Antibody Fv against an alpha/beta hydrolase: substitution notes

Target, an alpha/beta hydrolase from Rhodobacterales (possibly one domain of the full protein): MQAGFETLNGKAFFVRRWGDPALPPLLMLHGFPEYGGAWQELAERLCHRFYCIAPDQRGYGQSWAPQDVGDYATSRLVADMADLIPSSGAPVTVLGHDWGAAVAYGLAMFRPNLVSRLIIANGVHPVPFQRALAAGGPQAAASQYNRRPAARRIGGRSNGQ
Starting antibody Fv, heavy-chain and light-chain variable domains, each numbered sequentially from its first residue: VH: EVKLEESGGGLVQPGGSMKLSCVASGITFSNHWMSWVRQSPEKGLEWVAEIKNKPNGYATHYAASVKGRFTISRDDSKSSVYLQMNNLRPEDTGIYYCTTPFSYPELSDYWGQGTSLTVSS VL: DIVLTQSPASLAVSLGQRATISCRASESLLHYGWNLLNWFQQRPGQPPKLLIYAADNLASGVPARFSGSGSGTDFSLNIHPMEEDDTAMYFCQQINFLSRTFGGGTKLEIK

Predicted complex (target, then binder):
């Protein structure tokens, strides 16, 4: 895993990356209360097949966090990701989770030359998601797995299931 | 400074064939998806076909009204997109525009001036 | 098969006044928080040009006197103040992964 700051639209964003940059890029967009590190388990399972990219979106993690509510319009978040994608290898497969699904959808619809495949998930478990990617399926491969365990407990079982 | 220039339109009999061309300049053509949209007084604006870029496998998609009769293709080395139209019908009459959908980094589209096709006996 | 109904078919507006054009969709265009409706301007003798995407976002280079509103099935394009160069046809367009369709158009003129 490599992590660092990158400048998007003149602002600092923290980005985590897994795998060889020559692999097909997979952009992983977290929901608003989360951050890019939430993708670590999935990225570790996928990084041998994909170049996994998980930014902290504006207002979260270590990325720039503007004070004005108007700076969080979904079109602004789409613009941040549109600036990230060319340096990561366009076009990308984009995966959106919860609120991040709105950003992923906007990229696919309004920046179509940046997106080769759109995956919308309400929750992501690595096994069903890996099967969807391995099938090479279109947008219909979206996972319905709910990812919000109540406690987020550290004593959980193996994450591979 | 972006220019899309269509050519190849004209008069053709029903059942005939025609090939339209569009040459692009002022953009990095190989990065763009390309589309054809037609316009007639009777039907207004009607999307016809699209072709994606190389990383998307040059995948194509057609409106139901033209599927099986029209073929979109591109040549990135010539910055050109084409529309081969076979088995033409009077309802295919109109102005044919070559366009780009939303282009990174701009939130804008580009359209040519159009080329006129008349299908008449 | 989504049908877009524009109203009015024709509208005359005095310079400096407000023009309002409506578009109604036969089913909701709201998907994942996005209203998948665009507005195009076509001046006489010219190709169409994108004005508004996703109901209310201005395309590059479009002046702020153009605005879009609405959600779901009911959408409006507003022009204020009306200027002479705004004499044109205006079209709404829906988009999805399978198809793109246009409304029948609204002719806007200076009164």
């Amino acid at each position: 895993m490599q992590a660092g700051f990158e400048t998007l639209n003149g602002k600092a964003f923290f980005v985590r990356r897994w795998g060889d940059p020559a692999l097909p890029p997979l952009l992983m967009l977290h929901g608003f209360p989360e951050y890019g590190g939430a993708w670590q388990e999935l990225a570790e399972r996928l990084c041998h097949r994909f170049y996994c990219i998980a930014p902290d979106q504006r207002g979260y993690g270590q990325s720039w966090a503007p004070q004005d509510v108007g700076d969080y319009a979904t079109s602004r978040l789409v613009a941040d990701m549109a600036d990230l994608i060319p340096s990561s290898g366009a076009p990308v497969t984009v995966l959106g989770h919860d609120w991040g699904a709105a950003v992923a959808y906007g990229l696919a619809m309004f920046r179509p030359n940046l997106v080769s495949r759109l995956i919308i998930a309400n929750g992501v478990h690595p096994v069903p998601f890996q099967r969807a990617l391995a099938a090479g399926g279109p947008q219909a491969a979206a996972s319905q797995y709910n990812r919000r365990p109540a406690a987020r407990r550290i004593g959980g079982r193996s994450n591979g299931q | 400074e972006v220019k899309l220039e269509e050519s190849g339109g004209g008069l053709v009999q029903p059942g005939g064939s025609m090939k339209l061309s569009c040459v692009a300049s002022g953009i990095t053509f190989s990065n763009h998806w390309m589309s054809w949209v037609r316009q007639s007084p009777e039907k207004g604006l009607e999307w016809v076909a699209e072709i994606k870029n190389k990383p998307n496998g040059y995948a194509t998609h057609y409106a139901a009204s033209v599927k099986g009769r029209f073929t979109i293709s591109r040549d990135d080395s010539k910055s050109s997109v084409y529309l081969q139209m076979n088995n033409l019908r009077p309802e295919d009459t109109g102005i044919y525009y070559c366009t780009t959908p939303f282009s990174y980094p701009e939130l804008s589209d580009y359209w040519g001036q159009g080329t006129s096709l008349t299908v008449s006996s | 098969d989504i049908v877009l109904t524009q109203s009015p078919a024709s509208l005359a507006v005095s310079l400096g006044q407000r023009a309002t054009i409506s578009c109604r969709a036969s089913e909701s265009l709201l998907h994942y928080g996005w209203n998948l409706l665009n507005w195009f301007q076509q001046r006489p003798g010219q190709p169409p040009k994108l004005l508004i995407y996703a109901a209310d976002n201005l395309a590059s280079g479009v002046p702020a006197r153009f605005s879009g509103s609405g959600s779901g099935t009911d959408f409006s394009l507003n022009i204020h103040p009306m200027e002479e160069d705004d004499t044109a046809m205006y079209f709404c367009q829906q988009i999805n992964f399978l198809s793109r369709t246009f409304g029948g158009g609204t002719k806007l003129e200076i009164k």

Every structure and every effect on this page was computed rather than measured; the effects are plausible predictions from a structural model, and none has been verified.

1. With light-chain W34F, the hold of the binder on the target was predicted to loosen greatly, so the template stayed as it was. W34 sits in CDR-L1. In the template it lay against target residues T74, S75, V78, Y105, G106 and F110, and its side chain hydrogen-bonded to the backbone of target A102. The model did not settle on a placement for the candidate, so its new contacts could not be read. A likely reason is that phenylalanine is aromatic but has no polar group with which to replace tryptophan's hydrogen bond.

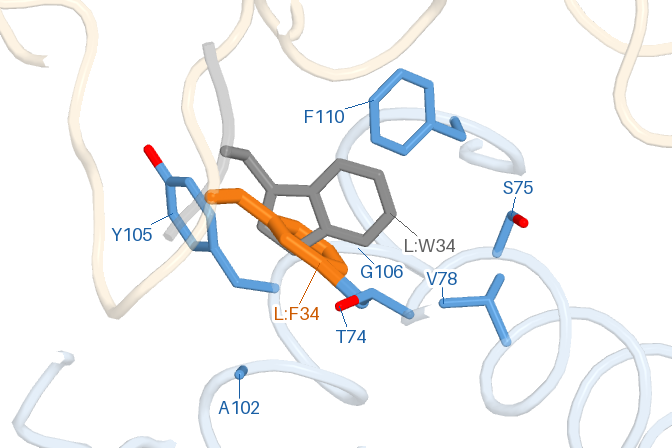
Light-chain W34F, with the old side chain in gray, the new one in orange and target residues T74, S75, V78, A102, Y105, G106 and F110 in blue. These views use one predicted model apiece and draw its polar contacts as dashes; the discussion ignores those that don't recur across predictions.

2. Given heavy-chain Y104M/L107Q, the binder was expected to bind the target much worse, and the template was kept. Both positions are in CDR-H3. Y104 hydrogen-bonded to target D83 and to the backbone of target A82, and also packed on A82, P86 and L114. L107 rested on target R111. No reliable placement came out for the pair. Methionine cannot make the hydrogen bonds of a tyrosine hydroxyl, which may have contributed, but the two substitutions were made together and neither can be blamed alone.

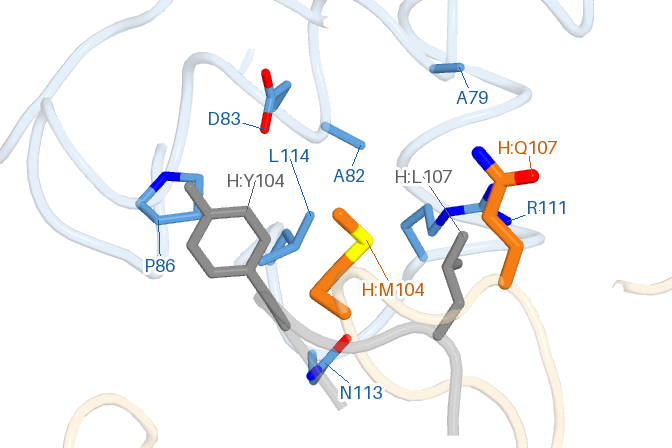
Heavy-chain Y104M/L107Q, shown with target residues A79, A82, D83, P86, R111, N113 and L114.

3. Introducing light-chain F97Q into the binder sharply decreased its predicted affinity for the target, and the template did not change. F97, in CDR-L3, packed on target residues Y105, M109 and L118, a largely hydrophobic group. The modelled position of the candidate was too uncertain to show what Q97 touched. The probable difficulty is polarity: glutamine is a poor substitute for a greasy side chain in such surroundings.

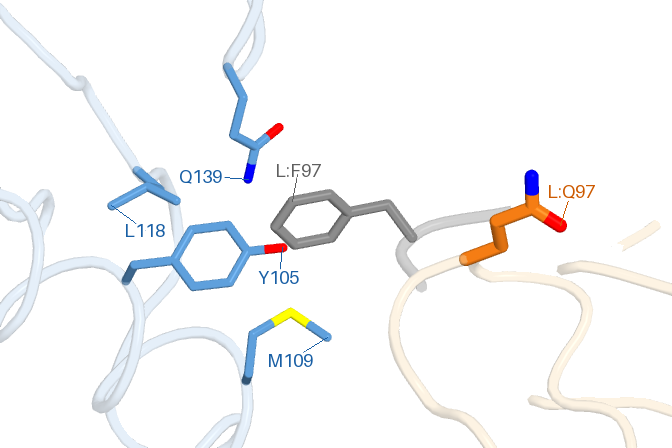
Light-chain F97Q, with the variant laid onto the earlier design's pose, near target residues Y105, M109, L118 and Q139.

4. Note re light-chain W34L: predicted to weaken affinity for the target greatly. The template was again retained. This was the same CDR-L1 tryptophan as in the first candidate, with the same broad packing around target Y105, G106 and F110 and the same hydrogen bond to the backbone of target A102. Leucine is hydrophobic but smaller, not aromatic, and unable to make that hydrogen bond. As with phenylalanine, the model gave no trustworthy pose, so the loss is inferred from what the tryptophan had been doing.

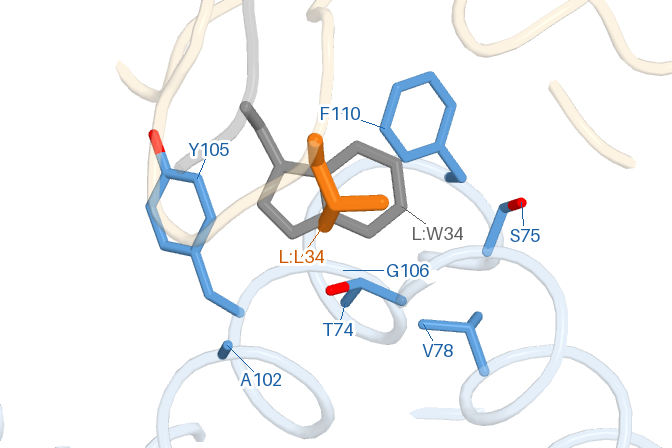
Light-chain W34L, shown with target residues T74, S75, V78, A102, Y105, G106 and F110.

5. Light-chain H31M/Y32L seemed to diminish predicted affinity severely, and the template stood. These neighbors in CDR-L1 both lay against target Y105, and Y32 also reached target I120. Neither new side chain could be placed with confidence. Both replacements are hydrophobic but not aromatic, so losing aromatic character beside a target tyrosine is one possible cause. The pair does not show which position mattered more.

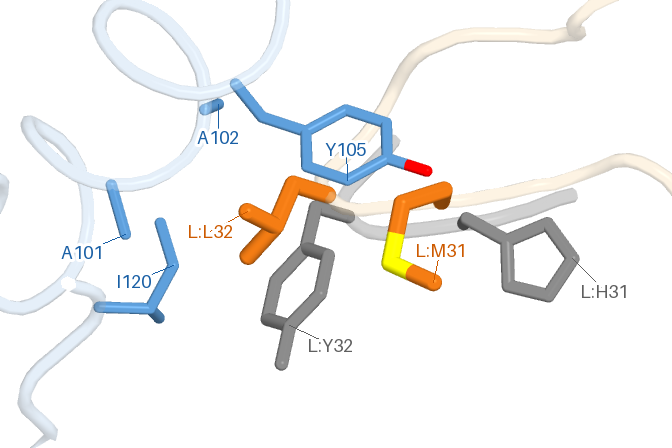
Light-chain H31M/Y32L, with the variant laid onto the earlier design's pose, near target residues A101, A102, Y105 and I120.

6. With heavy-chain N56G/Y104P, the hold of the binder on the target was predicted to loosen, and the template was not replaced. N56, in CDR-H2, touched target S116. Y104, in CDR-H3, had its hydrogen bonds to target D83 and the backbone of A82, along with packing on A82, P86 and L114. The candidate's pose was unclear. Proline has no side-chain hydrogen-bonding group and glycine has no side chain beyond a hydrogen, so both positions gave up chemistry, but their shares of the effect cannot be separated.

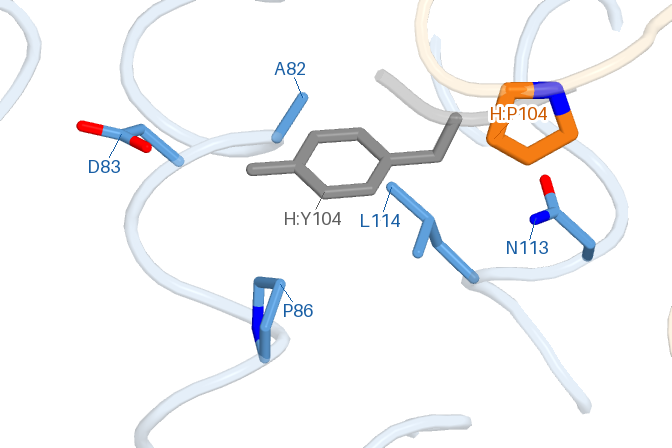
The heavy-chain Y104P part of N56G/Y104P, shown with target residues A82, D83, P86, N113 and L114.

7. Given heavy-chain H32N and light-chain H31K, the binder was expected to bind the target better, and this candidate became the template. Heavy-chain H32, in CDR-H1, had made no steady contact with the target, whereas N32 formed a hydrogen bond to target N113. Light-chain K31, in CDR-L1, kept the packing on target Y105 that the histidine had made. The new hydrogen bond between two polar side chains is the clearest visible gain, though the lysine may also have helped and the two were not tested apart.

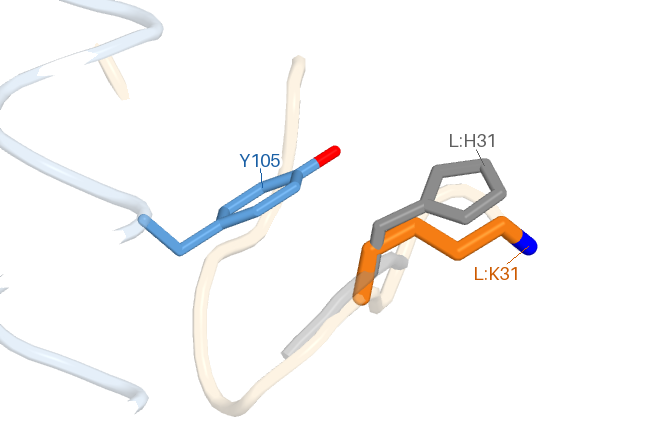
The light-chain H31K part of the pair, shown with target residue Y105.

8. Introducing heavy-chain N56Q and light-chain W34F into the binder greatly decreased its predicted affinity for the target, so the template from the previous candidate remained. At heavy-chain position 56, asparagine had only grazed target V115 and S116, while glutamine hydrogen-bonded to the backbone of V115. On the light chain, F34 still packed on target T74, A102, G106 and F110, but it lost its contacts with S75, V78 and Y105 and the hydrogen bond to the A102 backbone. The pose shifted as well. The light-chain losses probably outweighed the heavy-chain gain, in line with W34F alone.

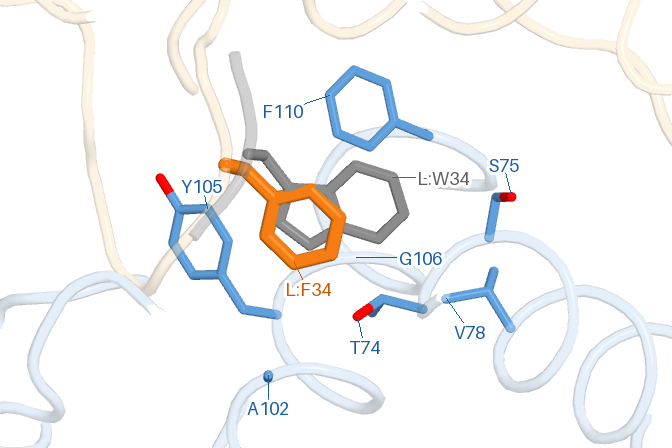
The light-chain W34F part of the pair, shown with target residues T74, S75, V78, A102, Y105, G106 and F110.

9. Note re heavy-chain N56R: predicted to improve affinity for the target. It was carried forward as the template. The asparagine had made only slight contact with target V115 and S116. The arginine hydrogen-bonded to the backbones of target A108 and V115 and packed on P112, S116 and I154. The binder moved somewhat, and heavy-chain Y104 lost its packing on target P86. A longer side chain with several hydrogen-bonding groups plausibly made better use of this loop region, enough to offset that loss.

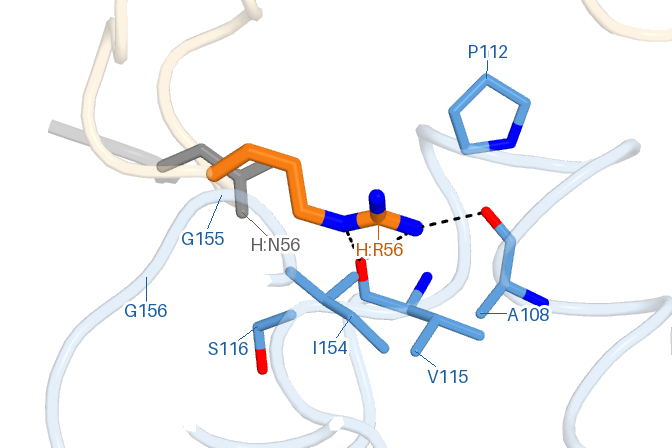
Heavy-chain N56R, with the old binder laid onto the new pose, near target residues A108, P112, V115, S116, I154, G155 and G156.

10. Heavy-chain N31Y seemed to leave predicted affinity intact, and the template was not changed. N31 lies in CDR-H1, where it packed on target N113. The tyrosine packed on the same residue. The larger aromatic ring found no additional partner, which fits the absence of any clear difference.

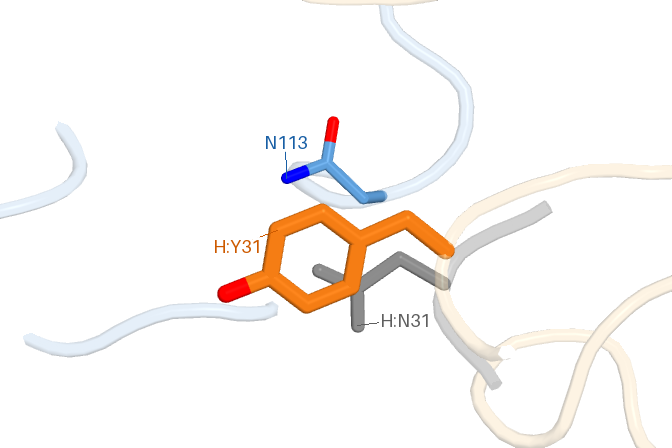
Heavy-chain N31Y, shown with target residue N113.

11. With light-chain I95R/F97Q, the hold of the binder on the target was predicted to loosen greatly, and the template was kept. Both residues belong to CDR-L3. I95 had packed on target M109 and F110, and F97 on Y105, A108, M109 and L118. In the shifted pose, R95 hydrogen-bonded to the backbones of target M109 and Q161, while Q97 merely grazed Q161. Light-chain W34 and L36 turned from target Y105 toward M109, and Y32 lost I120. The new hydrogen bonds apparently did not repay the lost hydrophobic packing. F97Q had been predicted harmful alone; I95R was not isolated.

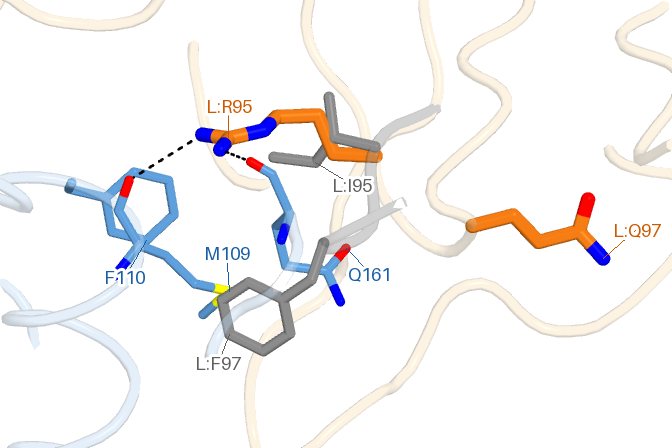
Light-chain I95R/F97Q, with the old binder laid onto the new pose, near target residues M109, F110 and Q161.

12. Given heavy-chain R56K and light-chain W34F, the binder was expected to bind the target much worse, and the template was unchanged. R56 had its hydrogen bonds to the backbones of target A108 and V115 and its packing on P112, S116 and I154. W34 had its wide packing and its bond to the A102 backbone. No dependable pose emerged for either replacement. The tryptophan substitution had been predicted harmful alone, so this result says little about whether lysine could stand in for arginine.

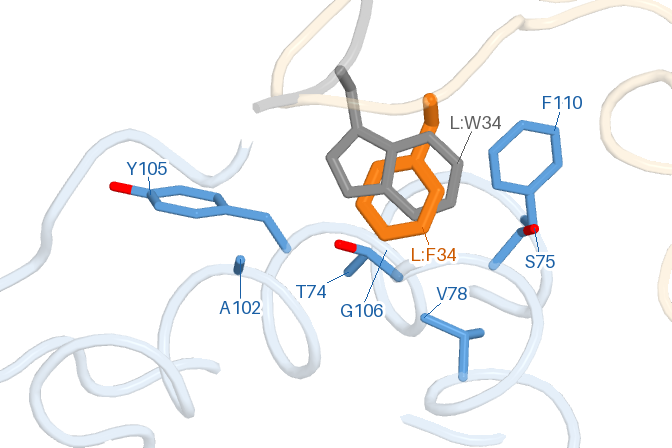
The light-chain W34F part of the pair, shown with target residues T74, S75, V78, A102, Y105, G106 and F110.

13. Introducing light-chain Y53D into the binder greatly decreased its predicted affinity for the target, and the template held its place. Y53 is a framework residue next to CDR-L2, and it packed on target F110. D53 hardly met that phenylalanine. The pose also shifted: heavy-chain R56 gained a hydrogen bond to the backbone of target P112, but heavy-chain N31 lost N113, P55 lost S116, and light-chain Y32 exchanged I120 for M109. A small, negatively charged side chain is a poor partner for an aromatic ring, which probably explains part of the drop.

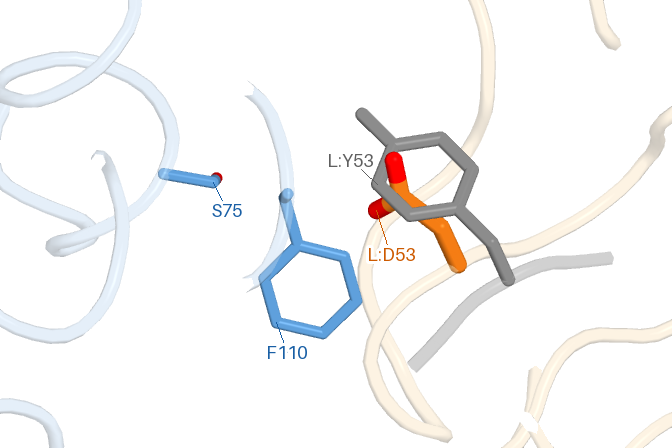
Light-chain Y53D, shown with target residues S75 and F110.

14. Note re light-chain F97I: predicted to leave affinity for the target about as it was. The template therefore stayed. F97 packed on target Y105, A108, M109 and L118, yet I97 had no steady contact with the target at all. The contacts do not explain why so little changed. Isoleucine does keep the position hydrophobic, unlike the glutamine tried earlier, and that may be what matters here.

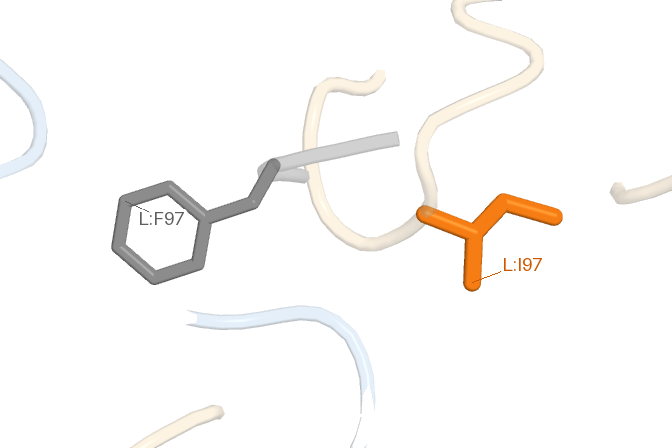
Light-chain F97I, with the old binder laid onto the new pose and no target residue close enough to be drawn.

15. Heavy-chain N31S with light-chain W34F seemed to diminish predicted affinity severely, and the template was retained. S31 only brushed target N113, where asparagine had packed. F34 kept packing on target T74, V78, G106 and F110, but lost S75, Y105 and the hydrogen bond to the A102 backbone. The pose shifted, and light-chain L36 picked up target M109. The missing tryptophan hydrogen bond is again the likeliest reason, while the serine's own effect remains unknown.

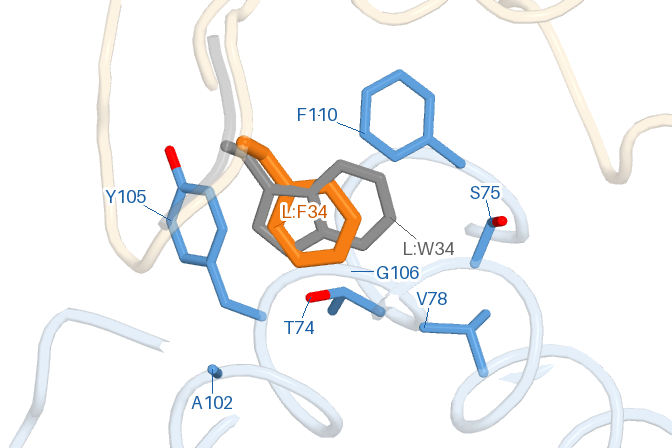
The light-chain W34F part of the pair, shown with target residues T74, S75, V78, A102, Y105, G106 and F110.

16. With light-chain L36E, the hold of the binder on the target was predicted to loosen, and the template was not replaced. L36, in CDR-L1, packed on target Y105 and F110. E36 stayed against Y105 and even hydrogen-bonded to it, but it lost F110. The pose moved, and heavy-chain N31 came away from target N113. Placing a negative charge in a hydrophobic spot probably cost more than the hydrogen bond returned.

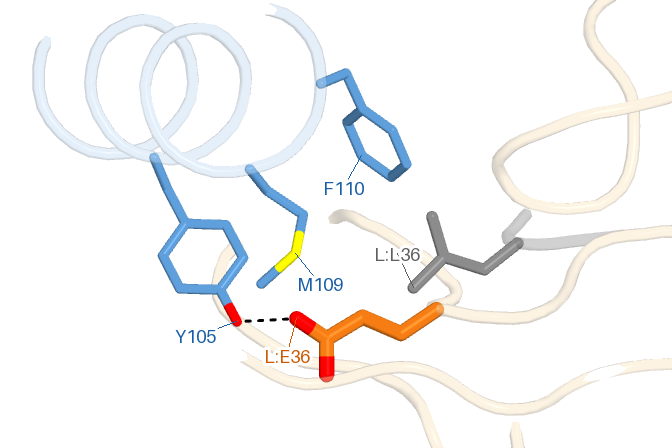
Light-chain L36E, shown with target residues Y105, M109 and F110.

17. Given heavy-chain S103P and light-chain R100K, the binder was expected to bind the target better, and this candidate became the template. Neither original residue touched the target steadily. P103, in CDR-H3, only skimmed target N113, and K100, in CDR-L3, made no steady contact. The changes lay elsewhere in a shifted pose: heavy-chain N32 hydrogen-bonded to N113, Y104 packed on P86, and the backbone of P105 hydrogen-bonded to R111. Against that, heavy-chain R56 lost its bond to the V115 backbone, N31 lost N113, and light-chain F97 lost Y105. Proline's rigidity may have favored the new loop arrangement, but the contacts do not settle this, and the two substitutions were not separated.

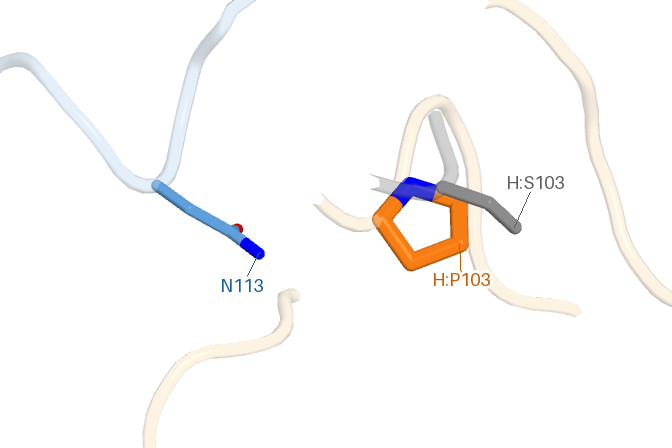
The heavy-chain S103P part of the pair, shown with target residue N113.

The last template was the best design overall, predicted to bind far better than the starting antibody. It carried heavy-chain H32N, N56R and S103P and light-chain H31K and R100K.
Final design: VH: EVKLEESGGGLVQPGGSMKLSCVASGITFSNNWMSWVRQSPEKGLEWVAEIKNKPRGYATHYAASVKGRFTISRDDSKSSVYLQMNNLRPEDTGIYYCTTPFPYPELSDYWGQGTSLTVSS VL: DIVLTQSPASLAVSLGQRATISCRASESLLKYGWNLLNWFQQRPGQPPKLLIYAADNLASGVPARFSGSGSGTDFSLNIHPMEEDDTAMYFCQQINFLSKTFGGGTKLEIK

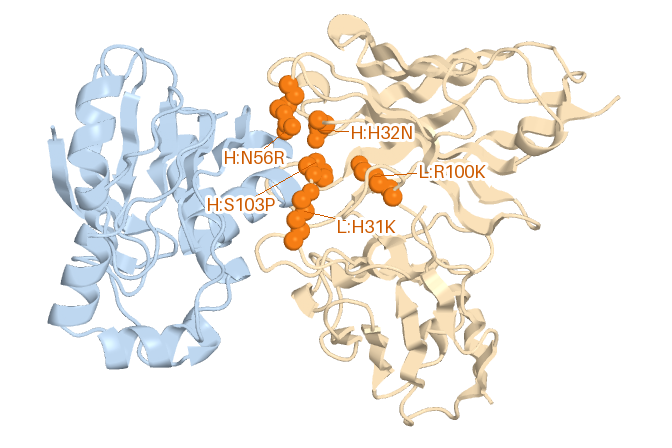
The whole final complex, with the target in pale blue, the binder in pale orange and the side chains that differ from the start as orange spheres.

What this target wants from a binder, as far as the predictions go, is a hydrophobic, largely aromatic light-chain surface against its helices and a more polar heavy-chain edge along its loops. Light-chain W34 was the clearest requirement. Phenylalanine and leucine each failed there alone, and phenylalanine failed again in every combination, so the predictions favor a large aromatic side chain that can also hydrogen-bond to the backbone of target A102.

Around it, light-chain L36 and Y53 should stay hydrophobic and aromatic respectively, facing target Y105 and F110; acidic replacements were unfavorable at both. Light-chain position 97 appeared to need a hydrophobic residue more than a particular shape, since isoleucine was tolerated and glutamine was not. Keeping light-chain I95 and Y32 is prudent, though their substitutions were tested only in pairs. At light-chain position 31, lysine was acceptable alongside heavy-chain H32N.

On the heavy chain, the predictions favor arginine at position 56, where it can reach the backbone of the target's loops around V115 and S116. Asparagine at position 32 is promising for its hydrogen bond to target N113, with credit shared with the light-chain lysine. Position 31 accepted either asparagine or tyrosine. Y104 and L107 are best left alone, although neither was tested singly. The benefit seen with heavy-chain S103P and light-chain R100K should be treated as belonging to the pair.

The main things to avoid are polar or charged side chains in the light-chain hydrophobic patch, even when they offer new hydrogen bonds, and any trimming of the central tryptophan.